The target is the archaeal heme-degrading monooxygenase HmoA, or possibly one domain of it. The site is a mostly helical surface with adjoining loops, and the binder is an antibody Fv.

Target sequence: MINVGLYYKVKPGHEKDFESTFGNVVKLLKSGDTGFIDGKLYREVDDPSEYMIYTEWKDLESFEKFIKMKEYHETVDYGKTILETTPRHKIFGSSA

Starting Fv: VH: DVQLQESGPGLVKPSQSLSLTCTVTGYSITDPNILNWIRQFPGNKLEWMGYIFSSGYIEYNPSLKSRISITRDTSKNQFFLQLNSVTTEDTATYYCAIHSIGGRYWGQGTLVTVSA VL: DIVLTQSPTIMSVSPGEKVTLTCSASSSIRRDGVYWYQQKPGSSPKVWIYSGSNLTSGVPARFSGSGSGTSYSLTISSMEAEDAASYFCLQIYSPPWTFGGGTKLELK

Computed backbone of the complex, before any changes:
Amino acid sequence: MINVGLYYKVKPGHEKDFESTFGNVVKLLKSGDTGFIDGKLYREVDDPSEYMIYTEWKDLESFEKFIKMKEYHETVDYGKTILETTPRHKIFGSSA
Amino acid sequence: DVQLQESGPGLVKPSQSLSLTCTVTGYSITDPNILNWIRQFPGNKLEWMGYIFSSGYIEYNPSLKSRISITRDTSKNQFFLQLNSVTTEDTATYYCAIHSIGGRYWGQGTLVTVSA
Amino acid sequence: DIVLTQSPTIMSVSPGEKVTLTCSASSSIRRDGVYWYQQKPGSSPKVWIYSGSNLTSGVPARFSGSGSGTSYSLTISSMEAEDAASYFCLQIYSPPWTFGGGTKLELK
């Protein structure tokens, strides 16, 4: 199992659009055999435009397969219209 | 397969309002999307007129801001353009377009002529 | 407003030649906000390249998009007769979204 933290800065006024997009992507990932286990959306307590998505995957291969999918690229193409900056991610494995 | 179809009057008199409907099939406009109106003038210049997001967030081209309204009826899966106080300079082919998480699609366009 | 300039307005090219169409922006934009449209007479514009370099499904591999900052291009590695059309760039980096004036690509 691996975890991926994805970090976003949303354009002011587009927070509802971002949250809705997250919901649709989770539905897609849960509807297929993608290796996706879970995802949770967090908002920064002091900045309502800052978000983190914390995901859990069966393995790194599953996540890497996802970011090569057409659906991922189309989502990214849409997402840039509501994001202030280029998103970043970090990949975590278990150390204990 | 997402399809968009523009409809409305092809001829409008100066000083009146231009009203167009875009009917969307194959994608619910309540799902994440941006609904756009674009026009193409004689001589092929393209102009983005404005958009409405599925959330209801709207922006208009500043050149049209006092005259333009974009609205939608999610129960009919339709969105609308209204352009007030038209002149002959508003003669163009009008396109609706959607930018969704599933792709980018344009209608076939409808010619609107503004003439006395 | 970000102005996109496409020159020349008409370009004539022989079959098999490499074609480079340019789009210059009045201020710096991100490549992922740049789109290219192909339009043939009597038809609506079609998204040809999205997010700077991604080919729309069905677009031949001889097409590519590149650029950064204020300078963007669409390249056809080997001109085919079916590639004769008008090409427009679009930026969606900053509203208002703006199109270039287009380049009409003709076959010699």
């Amino acid at each position: 199992m691996i975890n991926v933290g994805l970090y976003y800065k949303v354009k002011p006024g587009h927070e509802k659009d971002f949250e809705s997009t997250f919901g649709n992507v989770v539905k897609l990932l849960k509807s297929g055999d993608t290796g996706f286990i879970d995802g949770k959306l967090y908002r920064e307590v002091d900045d309502p435009s800052e978000y983190m998505i914390y995901t859990e995957w069966k393995d790194l291969e599953s996540f890497e397969k996802f970011i090569k999918m057409k659906e991922y690229h189309e989502t990214v193409d849409y997402g840039k219209t509501i994001l202030e900056t280029t998103p970043r991610h970090k990949i975590f494995g278990s150390s204990a | 397969d997402v399809q968009l179809q523009e409809s409305g009057p092809g001829l409008v008199k100066p000083s009146q309002s231009l009203s167009l409907t875009c009917t969307v099939t194959g994608y619910s406009i309540t799902d994440p999307n941006i609904l756009n109106w674009i026009r193409q003038f004689p001589g092929n210049k393209l102009e983005w007129m404005g958009y409405i997001f599925s959330s209801g967030y709207i922006e208009y081209n500043p050149s049209l801001k006092s005259r333009i309204s974009i609205t939608r009826d999610t129960s009919k899966n339709q969105f609308f353009l209204q352009l007030n106080s038209v002149t002959t300079e508003d003669t163009a082919t009008y396109y609706c377009a959607i930018h969704s998480i599933g792709g980018r699609y344009w209608g076939q366009g409808t010619l609107v002529t503004v003439s006395a | 407003d970000i102005v996109l300039t496409q020159s020349p307005t008409i370009m004539s090219v022989s079959p098999g030649e490499k074609v480079t169409l340019t789009c210059s922006a009045s201020s710096s934009i991100r490549r992922d906000g740049v789109y290219w449209y192909q339009q043939k007479p009597g038809s609506s514009p079609k998204v040809w390249i999205y997010s700077g370099s991604n080919l729309t499904s069905g677009v031949p591999a001889r097409f590519s998009g590149s650029g950064s900052g204020t300078s963007y291009s669409l390249t056809i590695s080997s001109m085919e007769a079916e590639d004769a059309a008008s090409y427009f760039c679009l930026q969606i980096y900053s509203p208002p979204w703006t199109f270039g004036g287009g380049t009409k690509l003709e076959l010699k």

All structures and effects described here are computational predictions, not measurements. Numbering runs sequentially along each chain and follows no antibody scheme. Binder residues are marked heavy or light. Each candidate is made from and compared with the template, the best design so far.

## Candidate 1

Heavy Tyr57Trp with light Ile92Leu is expected to reduce affinity. In CDR-H2, tryptophan keeps tyrosine's packing on target Gly13 and His14 and adds a hydrogen bond to the histidine. In CDR-L3, leucine loses isoleucine's contact with target Lys80. The salt bridge from heavy Arg104 to target Glu74 also goes, and neither mutation can be blamed alone.

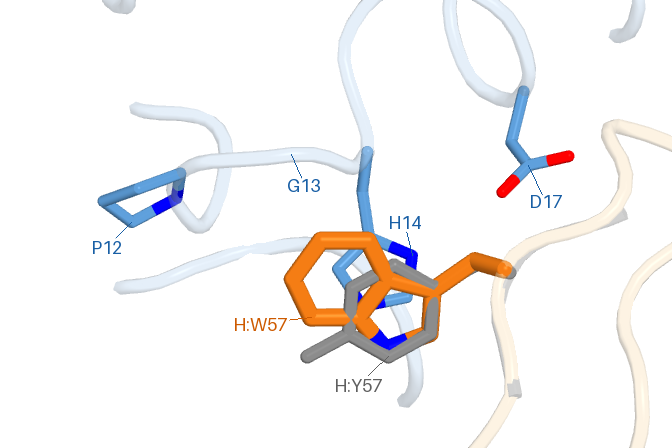
Heavy Tyr57Trp beside target Gly13, His14 and Asp17, with the old side chain gray, the new one orange and target residues blue. These views use one predicted model apiece and draw its polar contacts as dashes; the discussion ignores those that don't recur across predictions.

## Candidate 2

Light Ser51Thr, in CDR-L2, is expected to reduce affinity. Serine hydrogen-bonds to target Asp77 and Lys80, whereas threonine only rests against the aspartate. Light Tyr35 also loses hold of the lysine. The added methyl may keep the hydroxyl from lining up with its partners.

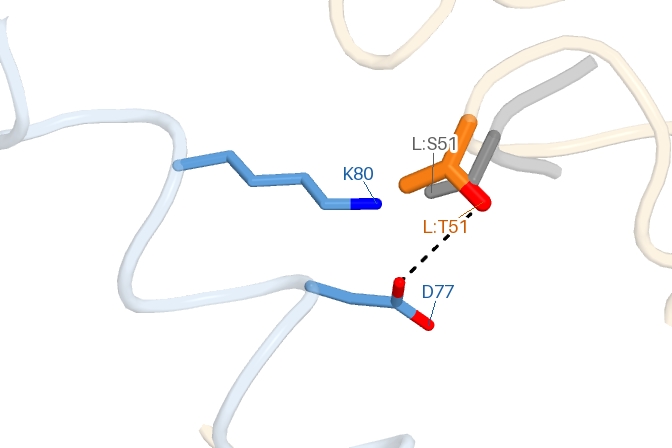
Light Ser51Thr with target Asp77 and Lys80.

## Candidate 3

Together, heavy Gly103Pro and light Tyr93Asp are expected to reduce affinity sharply. The CDR-H3 glycine grazes target Glu74, but proline makes no lasting contact. Light position 93 in CDR-L3 only brushes target Lys11 either way. Heavy His99, Ile101 and Arg104 each lose a contact, suggesting a disturbed CDR-H3.

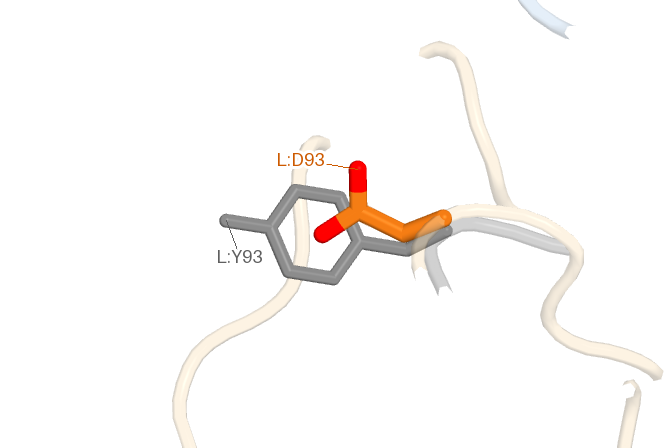
Light Tyr93Asp, with no target residue near enough to draw.

## Candidate 4

Heavy Pro32Phe plus light Tyr93Phe is expected to reduce affinity greatly. The CDR-H1 proline sits against target Ser20, Asn24 and Tyr78, while the light-chain tyrosine hardly reaches the target. The mutant cannot be placed reliably, so its contacts are unknown.

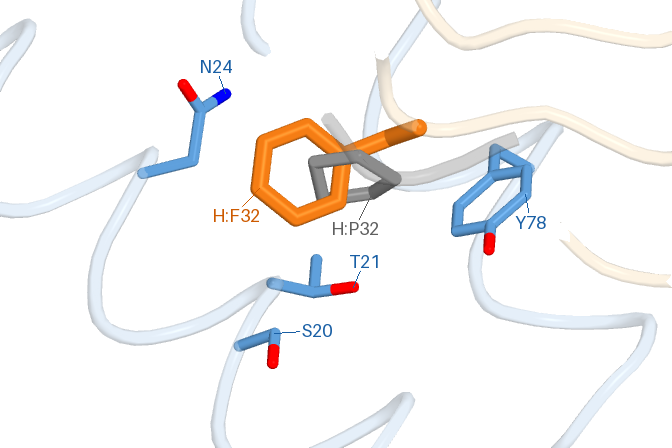
Heavy Pro32Phe with target Ser20, Thr21, Asn24 and Tyr78.

## Candidate 5

With heavy Arg104Ser, a large reduction in affinity is expected. The CDR-H3 arginine forms salt bridges with target Glu74 and Asp77, and the short, neutral serine holds neither. Heavy His99 also lets go of target Asp77. This acidic patch seems to favor a long, positive side chain.

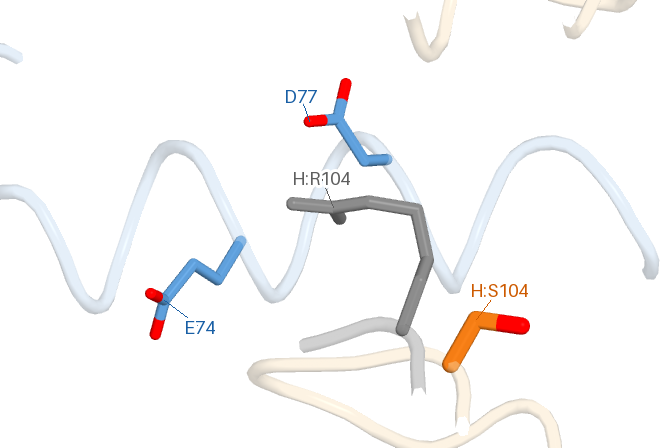
Heavy Arg104Ser with target Glu74 and Asp77.

## Candidate 6

Heavy Gly103Ala is expected to reduce affinity. Glycine's faint contact with target Glu74 disappears and, despite gains elsewhere, heavy His99 and Ile101 part from target Asp77 and Asn24, respectively. As with the proline variant, the loop may miss glycine's small size or backbone freedom.

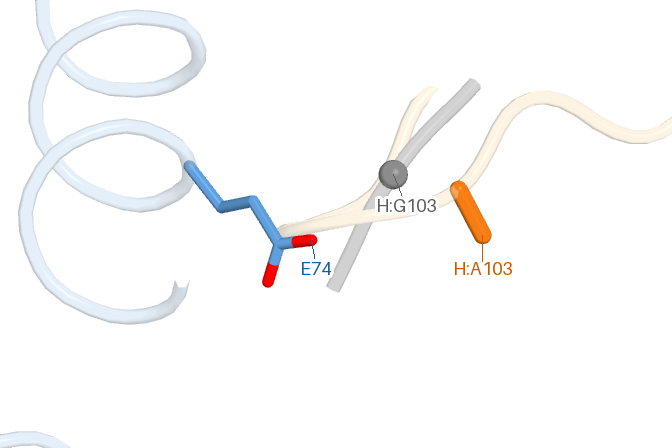
Heavy Gly103Ala near target Glu74.

## Candidate 7

In CDR-H2, heavy Ser55Lys is expected to reduce affinity strongly. Serine hydrogen-bonds to target Asp17 through both backbone and side chain, while the lysine variant has no dependable binding pose. Although lysine complements the aspartate's charge, it may be too long for this close pairing.

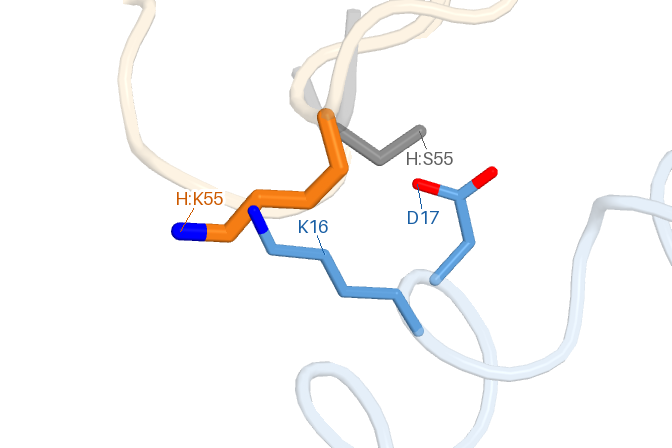
Heavy Ser55Lys laid onto the earlier design's pose, with target Lys16 and Asp17.

## Candidate 8

Heavy Pro32Glu is expected to reduce affinity severely. Glutamate keeps contact with target Ser20 and hydrogen-bonds to it, but gives up proline's packing on target Asn24 and Tyr78. Heavy His99 and Ile101 lose packing too. A flexible, charged chain seems a poor substitute for the compact ring.

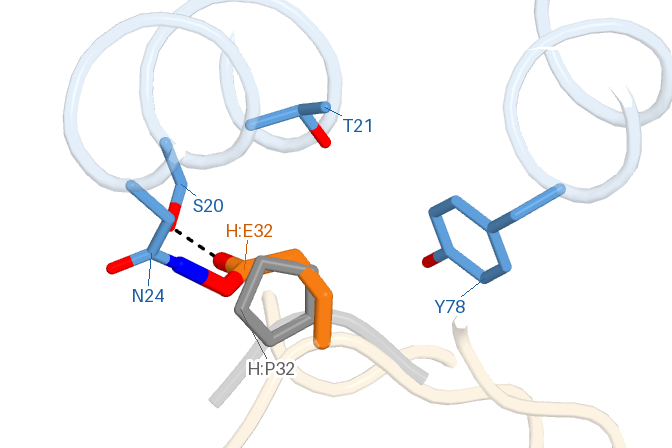
Heavy Pro32Glu with target Ser20, Asn24 and Tyr78.

## Candidate 9

Heavy Gly102Arg, in CDR-H3, is expected to enhance affinity and enters the template. Like glycine, arginine only skims target Glu74, so its own contacts do not explain the gain. The effect may be indirect: heavy Pro32 now meets target Thr21 and heavy Ser54 hydrogen-bonds to target Asp17, though heavy Tyr57 leaves target Gly13.

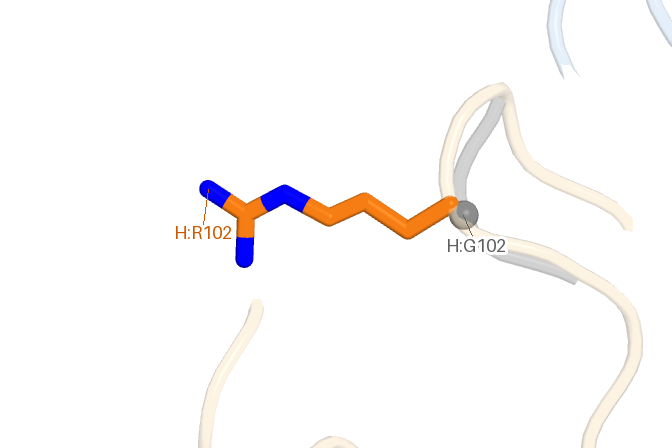
Heavy Gly102Arg, with no target residue near enough to draw.

## Candidate 10

For heavy Pro32Leu, the expected reduction in affinity is large. Proline touches target Ser20, Thr21, Asn24 and Tyr78, and leucine holds none of them. Neighboring heavy Asn33 loses its backbone hydrogen bond to target Tyr78. Taken with the glutamate and phenylalanine variants, this suggests that proline's shape and rigidity matter beyond its hydrophobicity.

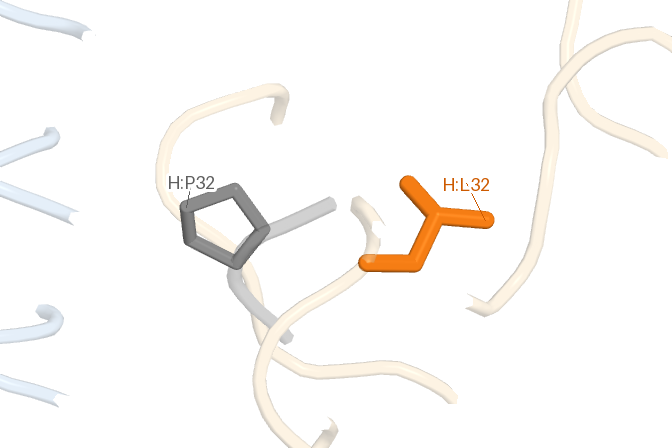
Heavy Pro32Leu, with the old binder laid onto the new pose and no target residue near enough to draw.

## Candidate 11

Light Tyr35His is expected to reduce affinity. The CDR-L1 tyrosine lies against target Asp77 and Lys80 and hydrogen-bonds to both. Histidine makes no stable contact, probably for lack of reach, and the bridge from heavy Arg104 to target Glu74 is lost as well.

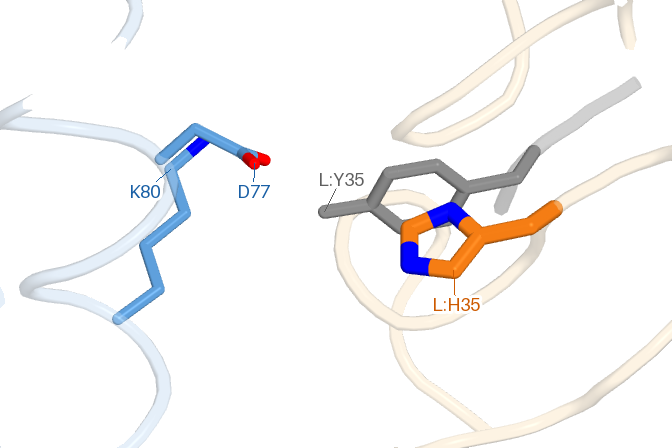
Light Tyr35His with target Asp77 and Lys80.

## Candidate 12

Heavy Gly103Asn is expected to reduce affinity drastically. Glycine scarcely contacts target Glu74, yet with asparagine no trustworthy complex emerges. Every replacement tried here fares worse, consistent with glycine shaping the loop.

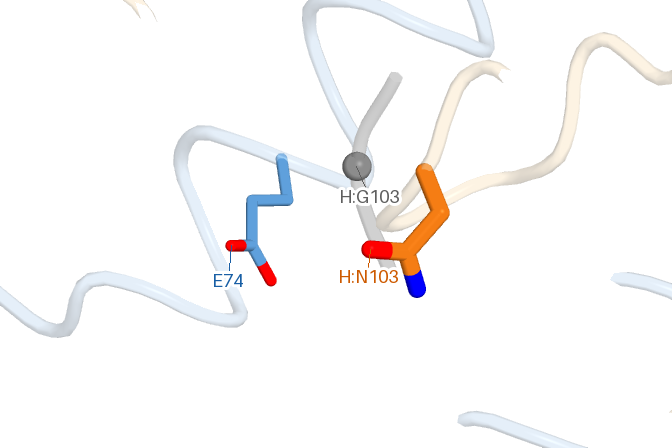
Heavy Gly103Asn near target Glu74.

## Candidate 13

Combining heavy Phe53Ser and heavy Ile101Asn is expected to leave affinity about unchanged, and the template stays. Serine trades phenylalanine's packing on target His14, Thr81 and Ile82 for a hydrogen bond to target Asp17. Asparagine trades isoleucine's packing on target Asn24, Thr75 and Tyr78 for a hydrogen bond to target Asn24. These bonds, with new contacts between heavy Tyr51 and target His14, may offset the lost packing.

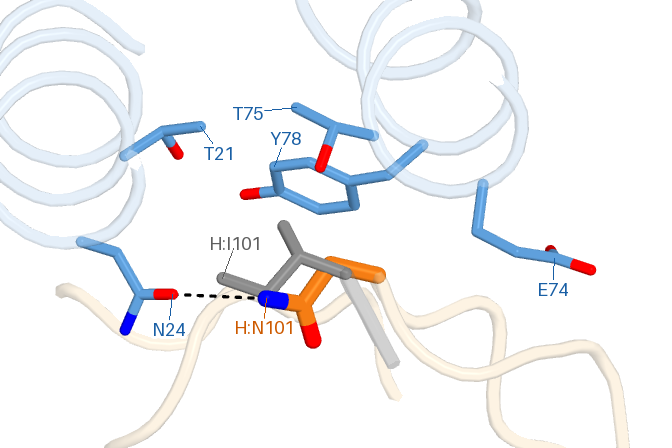
Heavy Ile101Asn with target Asn24, Thr75 and Tyr78.

## Candidate 14

Heavy Phe53Leu is expected to reduce affinity greatly. The CDR-H2 ring lies against target His14, Thr81 and Ile82, whereas the leucine variant's placement is uncertain. Leucine may offer neither the ring's flat surface nor serine's compensating hydrogen bond.

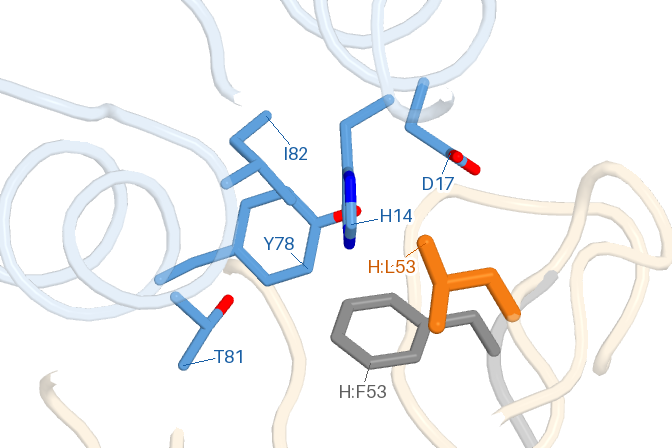
Heavy Phe53Leu with target His14, Thr81 and Ile82.

## Candidate 15

Light Gly33Leu, in CDR-L1, is expected to enhance affinity and is carried forward. Glycine hardly reaches target Lys80, but leucine packs against it, plausibly along its hydrocarbon stem. Light Asp32 exchanges a backbone hydrogen bond to that lysine for a salt bridge. These gains appear to outweigh the contacts that heavy Asn33 and Phe53 lose with target Tyr78 and Thr81, respectively.

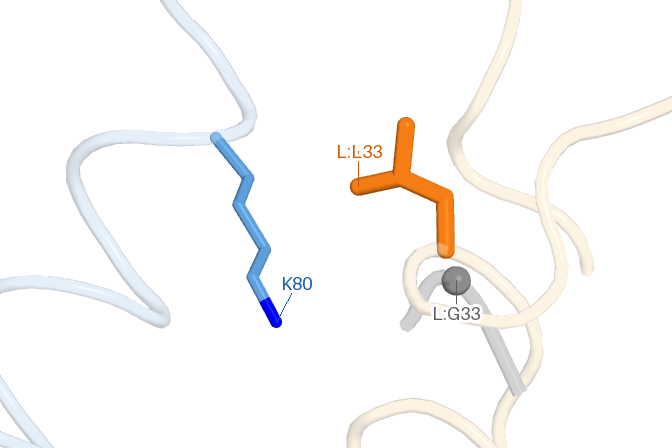
Light Gly33Leu with target Lys80.

## Candidate 16

Heavy Ile101Arg is expected to reduce affinity sharply. Arginine retains isoleucine's packing on target Thr75 and Tyr78, loses it on Asn24, and hydrogen-bonds to target Asn24 and Thr75. These contacts do not explain so large a drop, though confining a bulky, charged group may be costly.

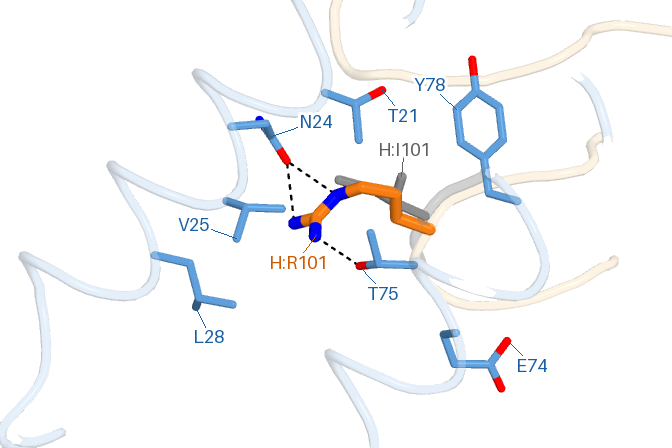
Heavy Ile101Arg with target Asn24, Val25, Leu28, Thr75 and Tyr78.

## Candidate 17

Heavy Phe53Tyr with heavy Ser54Ala is expected to enhance affinity, and both are kept. Tyrosine preserves the ring's packing on target His14, Asp17 and Ile82, adds target Tyr78, and hydrogen-bonds to the backbone and side chain of target Thr81. Heavy position 54 only grazes target Asp17 before and after. The new hydroxyl is a plausible cause, but neither mutation is tested alone.

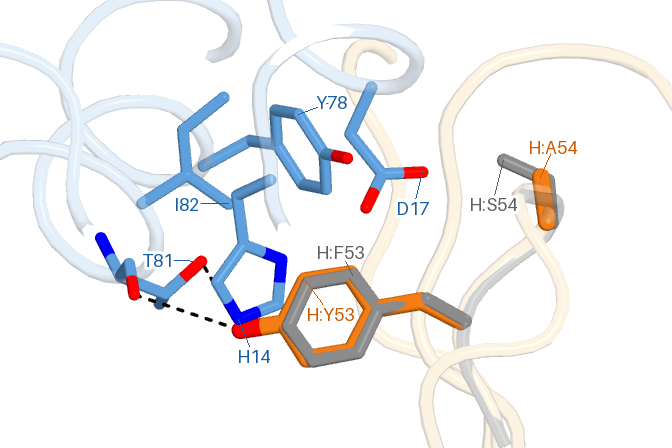
Heavy Phe53Tyr and Ser54Ala with target His14, Asp17, Tyr78, Thr81 and Ile82.

## The resulting design

Candidate 17 is the best overall, carrying heavy Phe53Tyr, Ser54Ala and Gly102Arg and light Gly33Leu. Its interface is confidently predicted, and the mutations together are expected to enhance affinity greatly over the start.

Final Fv: VH: DVQLQESGPGLVKPSQSLSLTCTVTGYSITDPNILNWIRQFPGNKLEWMGYIYASGYIEYNPSLKSRISITRDTSKNQFFLQLNSVTTEDTATYYCAIHSIRGRYWGQGTLVTVSA VL: DIVLTQSPTIMSVSPGEKVTLTCSASSSIRRDLVYWYQQKPGSSPKVWIYSGSNLTSGVPARFSGSGSGTSYSLTISSMEAEDAASYFCLQIYSPPWTFGGGTKLELK

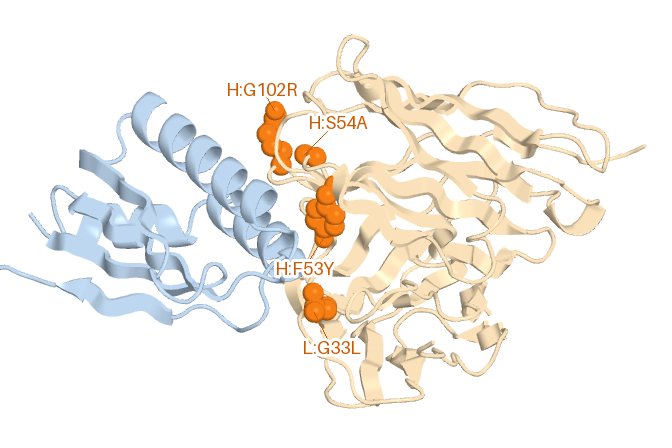
The final complex, with the target pale blue, the binder pale orange and side chains that differ from the start as orange spheres.

## What HmoA wants from a binder

Around target Glu74, Asp77 and Lys80, the predictions favor well-placed charges and hydrogen bonds. Heavy Arg104 pairs with the acids and light Asp32 with the lysine, while heavy His99 and light Tyr35 and Ser51 hydrogen-bond to target Asp77. A hydrophobic leucine at light 33 adds packing on the lysine.

Around target Asn24 and Tyr78, they favor compact nonpolar residues, notably heavy Pro32 and Ile101. Toward target His14, Asp17 and Thr81, the preferred combination is tyrosine at heavy 53, alanine at 54 and a small hydrogen-bonding serine at 55. In CDR-H3, arginine is favored at heavy 102 and glycine at 103, although neither makes much contact.

The predictions argue against replacing heavy Pro32 or Gly103, shortening heavy Arg104 or light Tyr35, branching light Ser51, putting leucine at heavy 53, or placing long positive side chains at heavy 55 or 101. An added hydrogen bond does not by itself raise predicted affinity, especially when existing packing is lost.